# Recognition of ParB by an antibody Fv

The target was the chromosome partitioning protein ParB from Alphaproteobacteria, possibly a single domain of it.

Target sequence: MMNEVLVRLDEIYVPVKLRKTLDEAEIEKIAESVMAEEAQRPVQVRQGKGRYVLISGLNQLEAVRALGEDTIQALIVQARRT

Starting Fv: VH: QVQLQESGPGLVKPSETLSLTCTVSGGSIESRIAFWGWIRQPPGKGLEWIGSIHFTGSTNYNPSLKSRVTISVDTSKNQFSLKMNSMTAADTAVYYCARIIKLHIYVDGNSIYPWINYWGQGTLVTVSS VL: QSALTQPPSVSGAPGQRVAISCTGSSANIGAGNAVHWYQQLPRTAPKLLIYGDDLRASGVPDRFSGSQSGTSASLVITGLQPEDEADYFCQSYDSSLNANVFGTGTKVTVL

Here is the predicted structure of the unmutated complex.
Amino acid sequence: MMNEVLVRLDEIYVPVKLRKTLDEAEIEKIAESVMAEEAQRPVQVRQGKGRYVLISGLNQLEAVRALGEDTIQALIVQARRT
Amino acid sequence: QVQLQESGPGLVKPSETLSLTCTVSGGSIESRIAFWGWIRQPPGKGLEWIGSIHFTGSTNYNPSLKSRVTISVDTSKNQFSLKMNSMTAADTAVYYCARIIKLHIYVDGNSIYPWINYWGQGTLVTVSS
Amino acid sequence: QSALTQPPSVSGAPGQRVAISCTGSSANIGAGNAVHWYQQLPRTAPKLLIYGDDLRASGVPDRFSGSQSGTSASLVITGLQPEDEADYFCQSYDSSLNANVFGTGTKVTVL
């Protein structure tokens, strides 16, 4: 309930390492779930310089994009300490 | 699993119109991320994109073939079709139907653009007088 | 012509490494459009091998890998097997043509 916010898709940077998690079959499944109005897990982002940085949920992001939406539900998480 | 099967005549006379149909099974033609396409391969040669259609009716055609090509979709039959006018001997090829996935990811200026995740078995079309 | 350029053939013994280049232009690979790879066994339809430059399709062994740099891409097969003898095609999107373009194809021969 708390910490979920709508963010614009164009404000989310997708790190290259997340590309390995891309799964088109999962994207299709998520798109059907969204169209059926089923509960969705928010993507996780952290605050970056100028944009949010995607931490998890690439397949969710792509499903929402494929449906033509401009925003997505996100949890803003703190970056891990270095 | 999605399967694609081409059907239509294997022999076409010069100047006539090719008409092929692709039947989609194991999944719905109504997909937001899928496009339904046609590719051809002359014997012993490479692959040539013909065009594609989204289930909503939106099309994209190879510019070099656009004047002769029409792709259509019939969602009630889970099918899509190719018509190609004015066939010549140069159009002799194996014709494939295909399921194409299009995703758009802006990562460092890179985008994942359309790729073919399923191909039909192909049907040889010979243009001969 | 708008084709992506590939060597006509490469060969290797079983267990060896082969690499297949795919050279494009600023209108396709150089525009940031991803490269996909297809394997075509003799007298069969092509099958997706690699998509998005370096992502393996389901069921593709990890001895197949892809990479991209500048206006070119590469498919590498390590641990070459006799069943890898096939034609390999790259594919990208050409932004100037608004169309898909395929590579010229490479025959891999296993010695």

The largely helical site mixed acidic residues (E24, E28, E62), basic ones (R19, K20, R65) and hydrophobic ones (V14, V16, L22, I27, L67). Target residues appear without a prefix, binder residues carry H: or L: for the heavy or light chain, and numbering is sequential along each chain. All structures and binding outcomes were predicted from a modelled interface, not measured. Each design was made from the best so far, called the baseline.

## Design 1

For H:R32W/H:Y113W, the predicted change in binding was an increase, and the pair became the baseline. H:R32 had rested against L67; tryptophan also covered A31 and M35, and its backbone hydrogen-bonded to E28. H:W113 reached R19 and L22, where tyrosine had made no lasting contact. Both rings plausibly buried more nonpolar surface, although the pose also shifted.

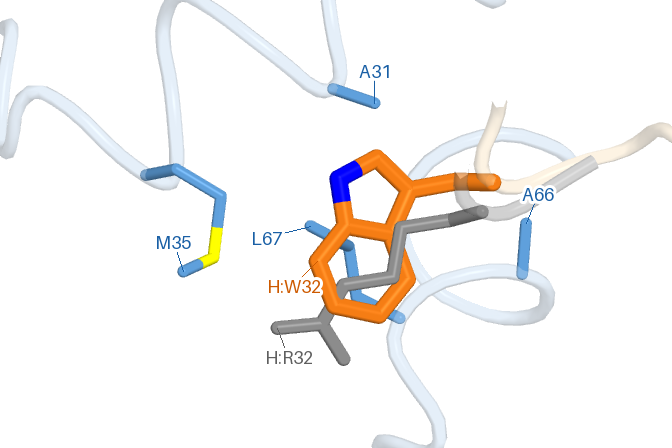
H:R32W, with the old side chain gray, the new one orange, and target residues A31, M35, A66 and L67 blue. These views use one predicted model apiece and draw its polar contacts as dashes; the description keeps to bonds found in a majority of the models.

## Design 2

In the modelled complex, H:W32R/H:I105V/H:W113Y bound less favorably than the baseline. No reliable pose emerged, but removing both tryptophans probably surrendered their packing.

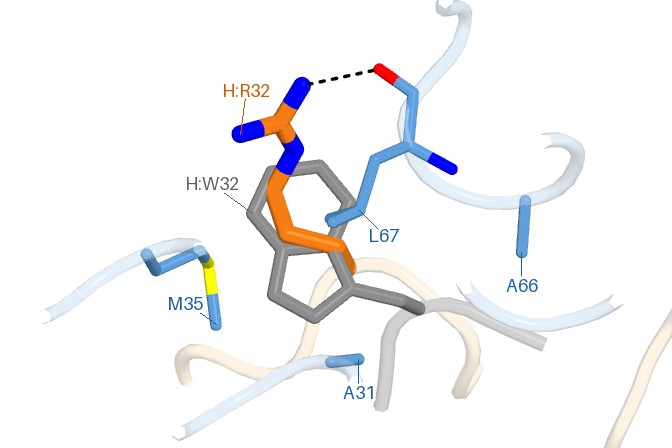
H:W32R beside target A31, M35, A66 and L67.

## Design 3

H:L103G/H:V107I/L:Y51A was predicted to hurt binding. Glycine gave up the leucine's contacts with L22 and I27, H:I107 lost the valine's contact with Y13, and L:A51 engaged nothing. The pose moved, perhaps for want of a hydrophobic support in CDR-H3.

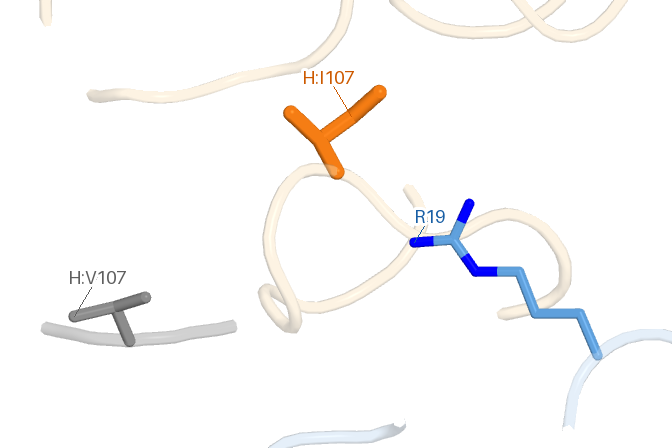
H:V107I near target R19, with the old binder laid onto the new pose.

## Design 4

With H:S31Y/H:I105R/L:Y51S, the Fv was expected to rank far below the baseline. It could not be placed confidently. The edits may have disrupted the hydrogen bond from H:S31 to E28, or put a charge where H:I105 had met nonpolar V14.

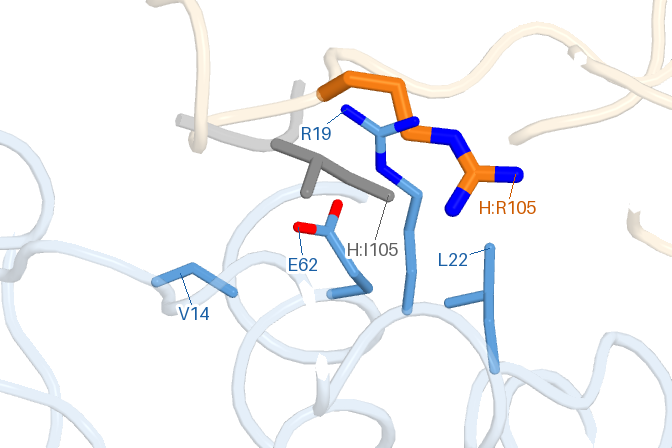
H:I105R among target V14, R19, L22 and E62.

## Design 5

Predicted binding decreased with H:W32R/H:N60Y/H:H104Y. The pose was uncertain, leaving the fate of the contact between H:H104 and R65 unknown. Losing the tryptophan over A31, M35 and L67 was again a plausible cost.

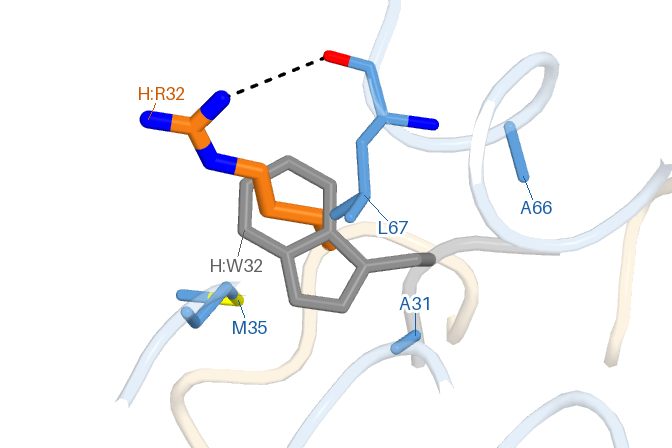
H:W32R with target A31, M35, A66 and L67.

## Design 6

The H:R99K/L:D53N/L:A57P variant was modelled to bind more favorably than the baseline and replaced it. The salt bridge from H:99 moved from E24 to E28. L:53 still only grazed R19, and L:57 stayed out of contact. The new ion pair may have helped, but the three edits were not separated.

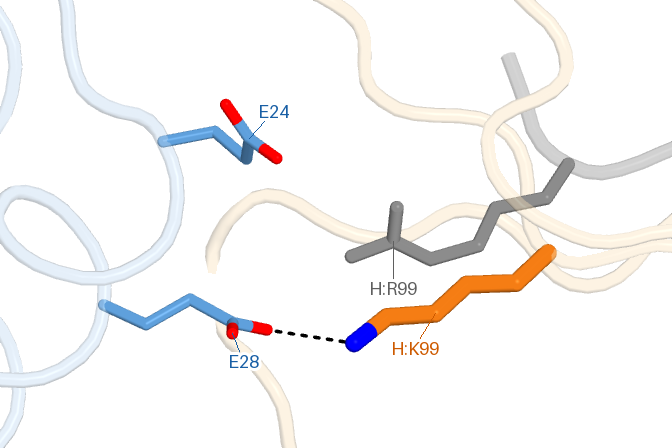
H:R99K near target E24 and E28.

## Design 7

L:Y51K helped predicted binding and was kept. This framework tyrosine had only brushed L22, whereas lysine formed a salt bridge with E24. The single edit probably worked by giving E24 a positive partner again, so that both E24 and E28 were paired.

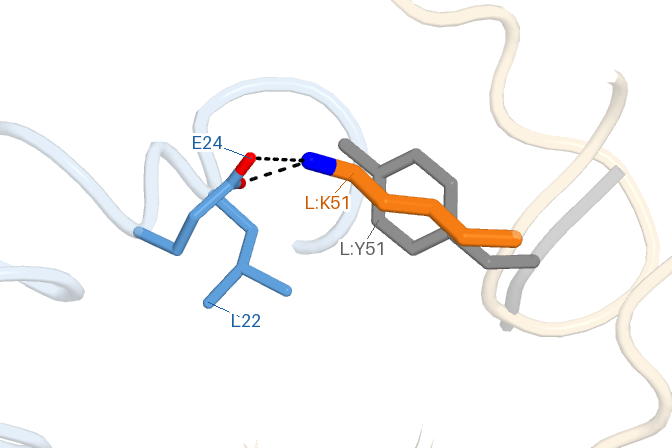
L:Y51K beside target L22 and E24.

## Design 8

H:S31A/H:H104Y/L:D54L placed the Fv far below the baseline in predicted binding. No dependable pose was available to explain this, although alanine lacks the hydroxyl with which H:S31 presumably bonded to E28.

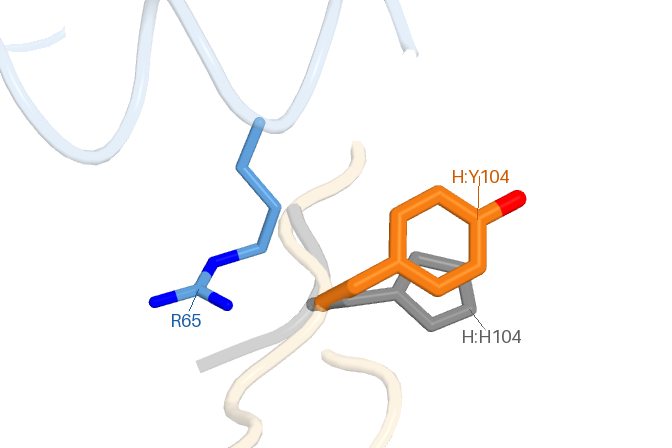
H:H104Y near target R65, with the variant laid onto the earlier design's pose.

## Design 9

For L:L55Q, the computed change in binding was a large decrease. Leucine had lain against R19 and K20; glutamine scarcely reached R19, and the bridge from H:K99 to E28 also disappeared. Arginine and lysine have long hydrocarbon stems, which apparently suited a nonpolar neighbor better than an amide.

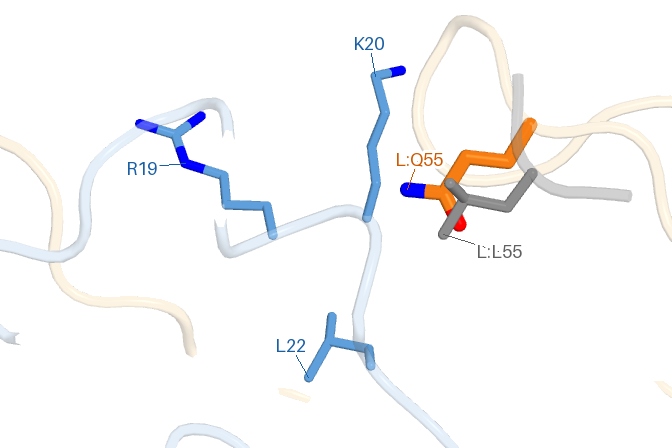
L:L55Q beside target R19, K20 and L22.

## Design 10

As modelled, H:I33N/H:V107W bound far less favorably than the baseline. Asparagine kept only glancing contacts where isoleucine had fitted against E24, I27 and E28. H:W107 retained V14 but traded V16 for R19, and its bulk may explain why L:L55 lost that arginine.

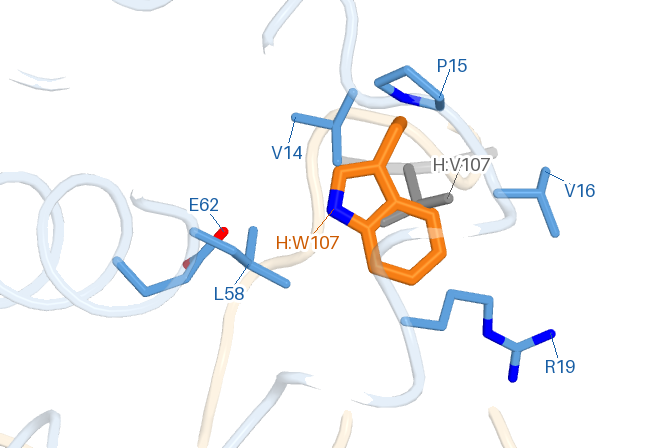
H:V107W among target V14, P15, V16, R19, L58 and E62.

## Design 11

H:A34Y/H:Y106D/H:W113D was predicted to hurt binding greatly. H:Y34 gained a hydrogen bond to E24, but the aspartates gave up aromatic packing against R65, R19 and L22, and H:K99 lost its salt bridge. These losses seemed to outweigh the new bond.

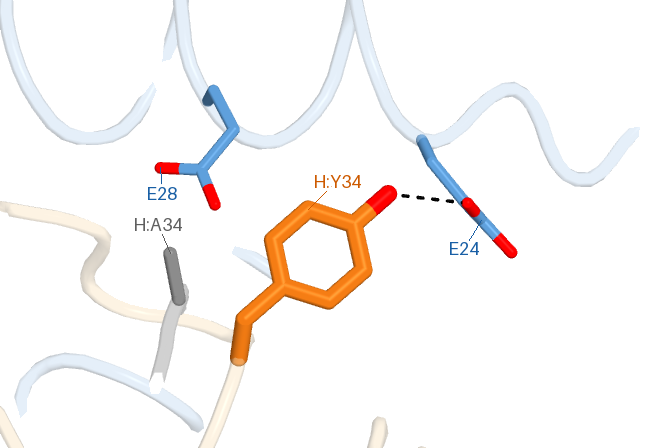
H:A34Y near target E24 and E28.

## Design 12

With H:H104F/L:K51Y/L:N53D, the Fv was expected to rank below the baseline. Phenylalanine leaned on R65 without the earlier backbone hydrogen bond, while L:53 remained marginal. Restoring L:Y51 removed the bridge to E24, a likely cost given design 7.

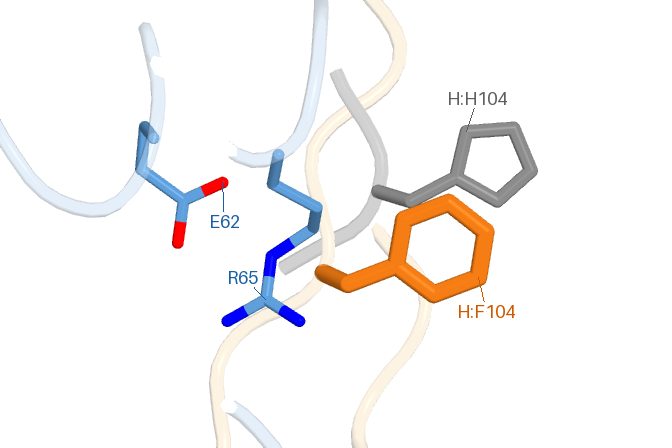
H:H104F beside target E62 and R65.

## Design 13

Predicted binding fell steeply with H:S31T/L:K51Y/L:D54E. The lysine paired with E24 was gone again, but without a trustworthy pose the size of the fall went unexplained.

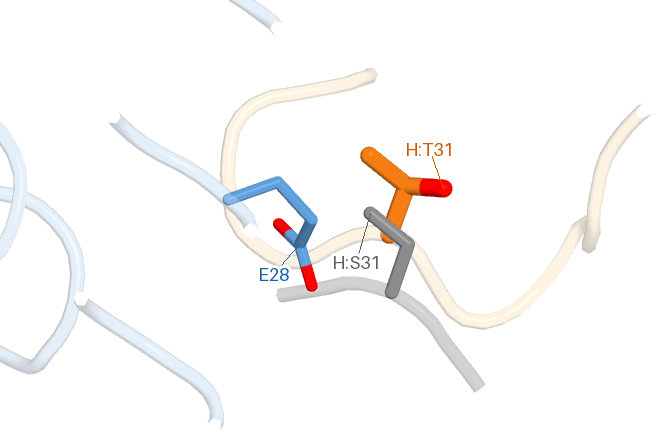
H:S31T next to target E28.

## Design 14

In the computed complex, H:L103F/H:V107I/H:N117L bound much less favorably than the baseline. Phenylalanine added contacts with E24 and E62, but H:I107 left V14 and V16 for R19, and H:L117 lost the asparagine's contact with E24. The larger side chains at H:103 and H:107 may have unseated the loop.

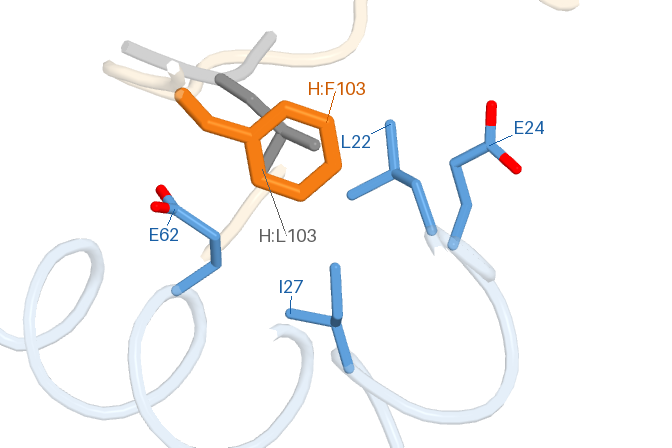
H:L103F among target L22, E24, I27 and E62.

## Design 15

H:K102F/H:Y106H/H:D108E helped predicted binding and was carried forward. Aspartate had merely skimmed V16. Glutamate packed along Y13, P15 and V16, hydrogen-bonded to Y13 and the V16 backbone, and paired its own backbone with that of V14. Its extra reach plausibly offset the packing on R65 lost at H:106, though no design isolated it. H:102 remained off the interface.

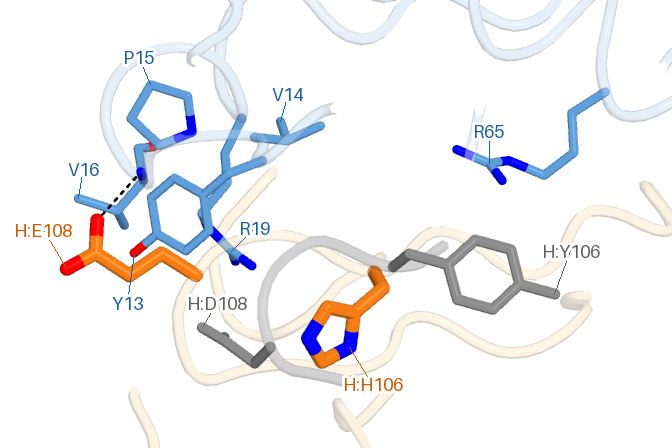
H:D108E and H:Y106H with target Y13, V14, P15, V16, R19 and R65.

## Design 16

With H:I105V/H:N110S/H:S111T, the Fv ranked above the baseline in predicted binding and succeeded it. Valine preserved the contacts with L22 and E62, H:S110 lost the asparagine's hydrogen bond to R19, and H:111 stayed clear of the target. H:H106 settled against R65, but the contacts did not clearly explain the gain.

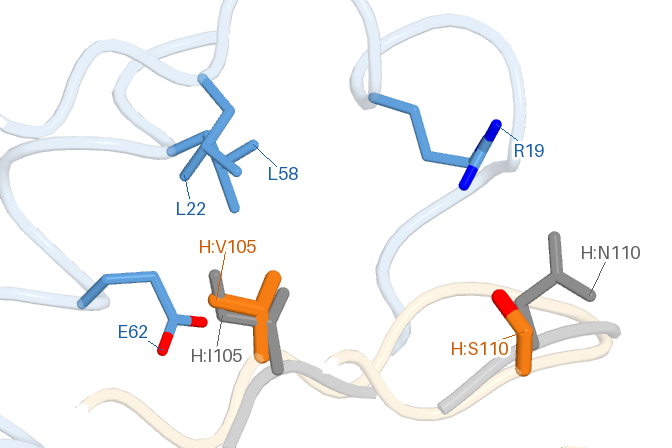
H:I105V and H:N110S with target R19, L22, L58 and E62.

## Design 17

H:H104N/L:G52R/L:D54S brought a large decrease in predicted binding, with no convincing pose. The baseline held R19 through the L:G52 backbone and a salt bridge from L:D54. Removing that acid while adding a positive charge nearby probably disfavored R19.

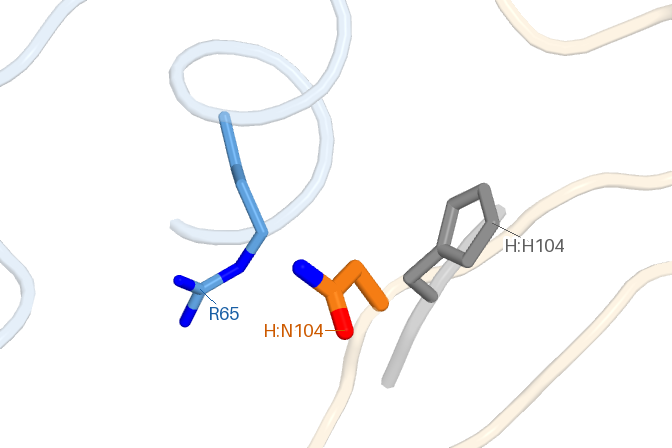
H:H104N near target R65.

## Design 18

The H:I101V/H:V105P/L:D54V variant was modelled to bind far less favorably than the baseline. Its pose was unresolved. L:V54 could not form the salt bridge to R19, proline may have distorted CDR-H3, and H:V101 offered less surface to E24.

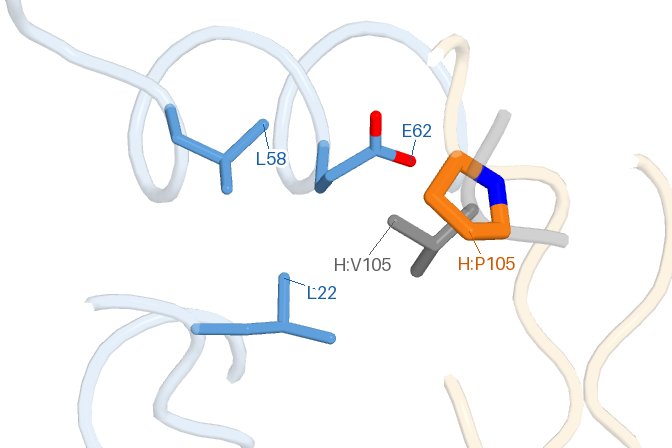
H:V105P beside target L22, L58 and E62.

## What the predictions favored

Design 16 was the best overall, with predicted binding far better than the start. It carried H:R32W/H:R99K/H:K102F/H:I105V/H:Y106H/H:D108E/H:N110S/H:S111T/H:Y113W and L:Y51K/L:D53N/L:A57P.

Final Fv: VH: QVQLQESGPGLVKPSETLSLTCTVSGGSIESWIAFWGWIRQPPGKGLEWIGSIHFTGSTNYNPSLKSRVTISVDTSKNQFSLKMNSMTAADTAVYYCAKIIFLHVHVEGSTIWPWINYWGQGTLVTVSS VL: QSALTQPPSVSGAPGQRVAISCTGSSANIGAGNAVHWYQQLPRTAPKLLIKGNDLRPSGVPDRFSGSQSGTSASLVITGLQPEDEADYFCQSYDSSLNANVFGTGTKVTVL

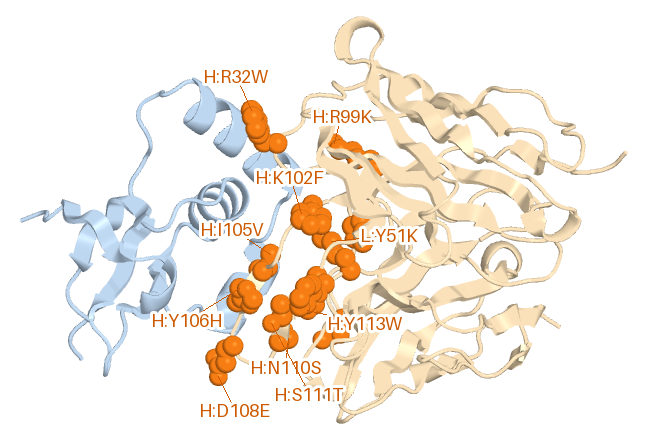
The final complex, with the target pale blue, the binder pale orange, and side chains that differ from the start as orange spheres.

The clearest preferences came from single edits: lysine at L:51 to pair with E24, and leucine at L:55 against R19 and K20.

Grouped edits gave more tentative support to tryptophan at H:32 over A31, M35 and L67, lysine at H:99 and serine at H:31 facing E28, glutamate at H:108 along Y13 to V16, and aspartate at L:54 facing R19. Between these, the predictions favored modest aliphatic side chains: H:I33, H:L103, H:V105 and H:V107.

They disfavored designs that enlarged H:107, put polar residues at H:33 or L:55, placed arginine or proline at H:105, or replaced H:S31, H:L103, H:H104 or L:D54. Overall, they favored complementary charges for E24, E28 and R19, set around close nonpolar packing.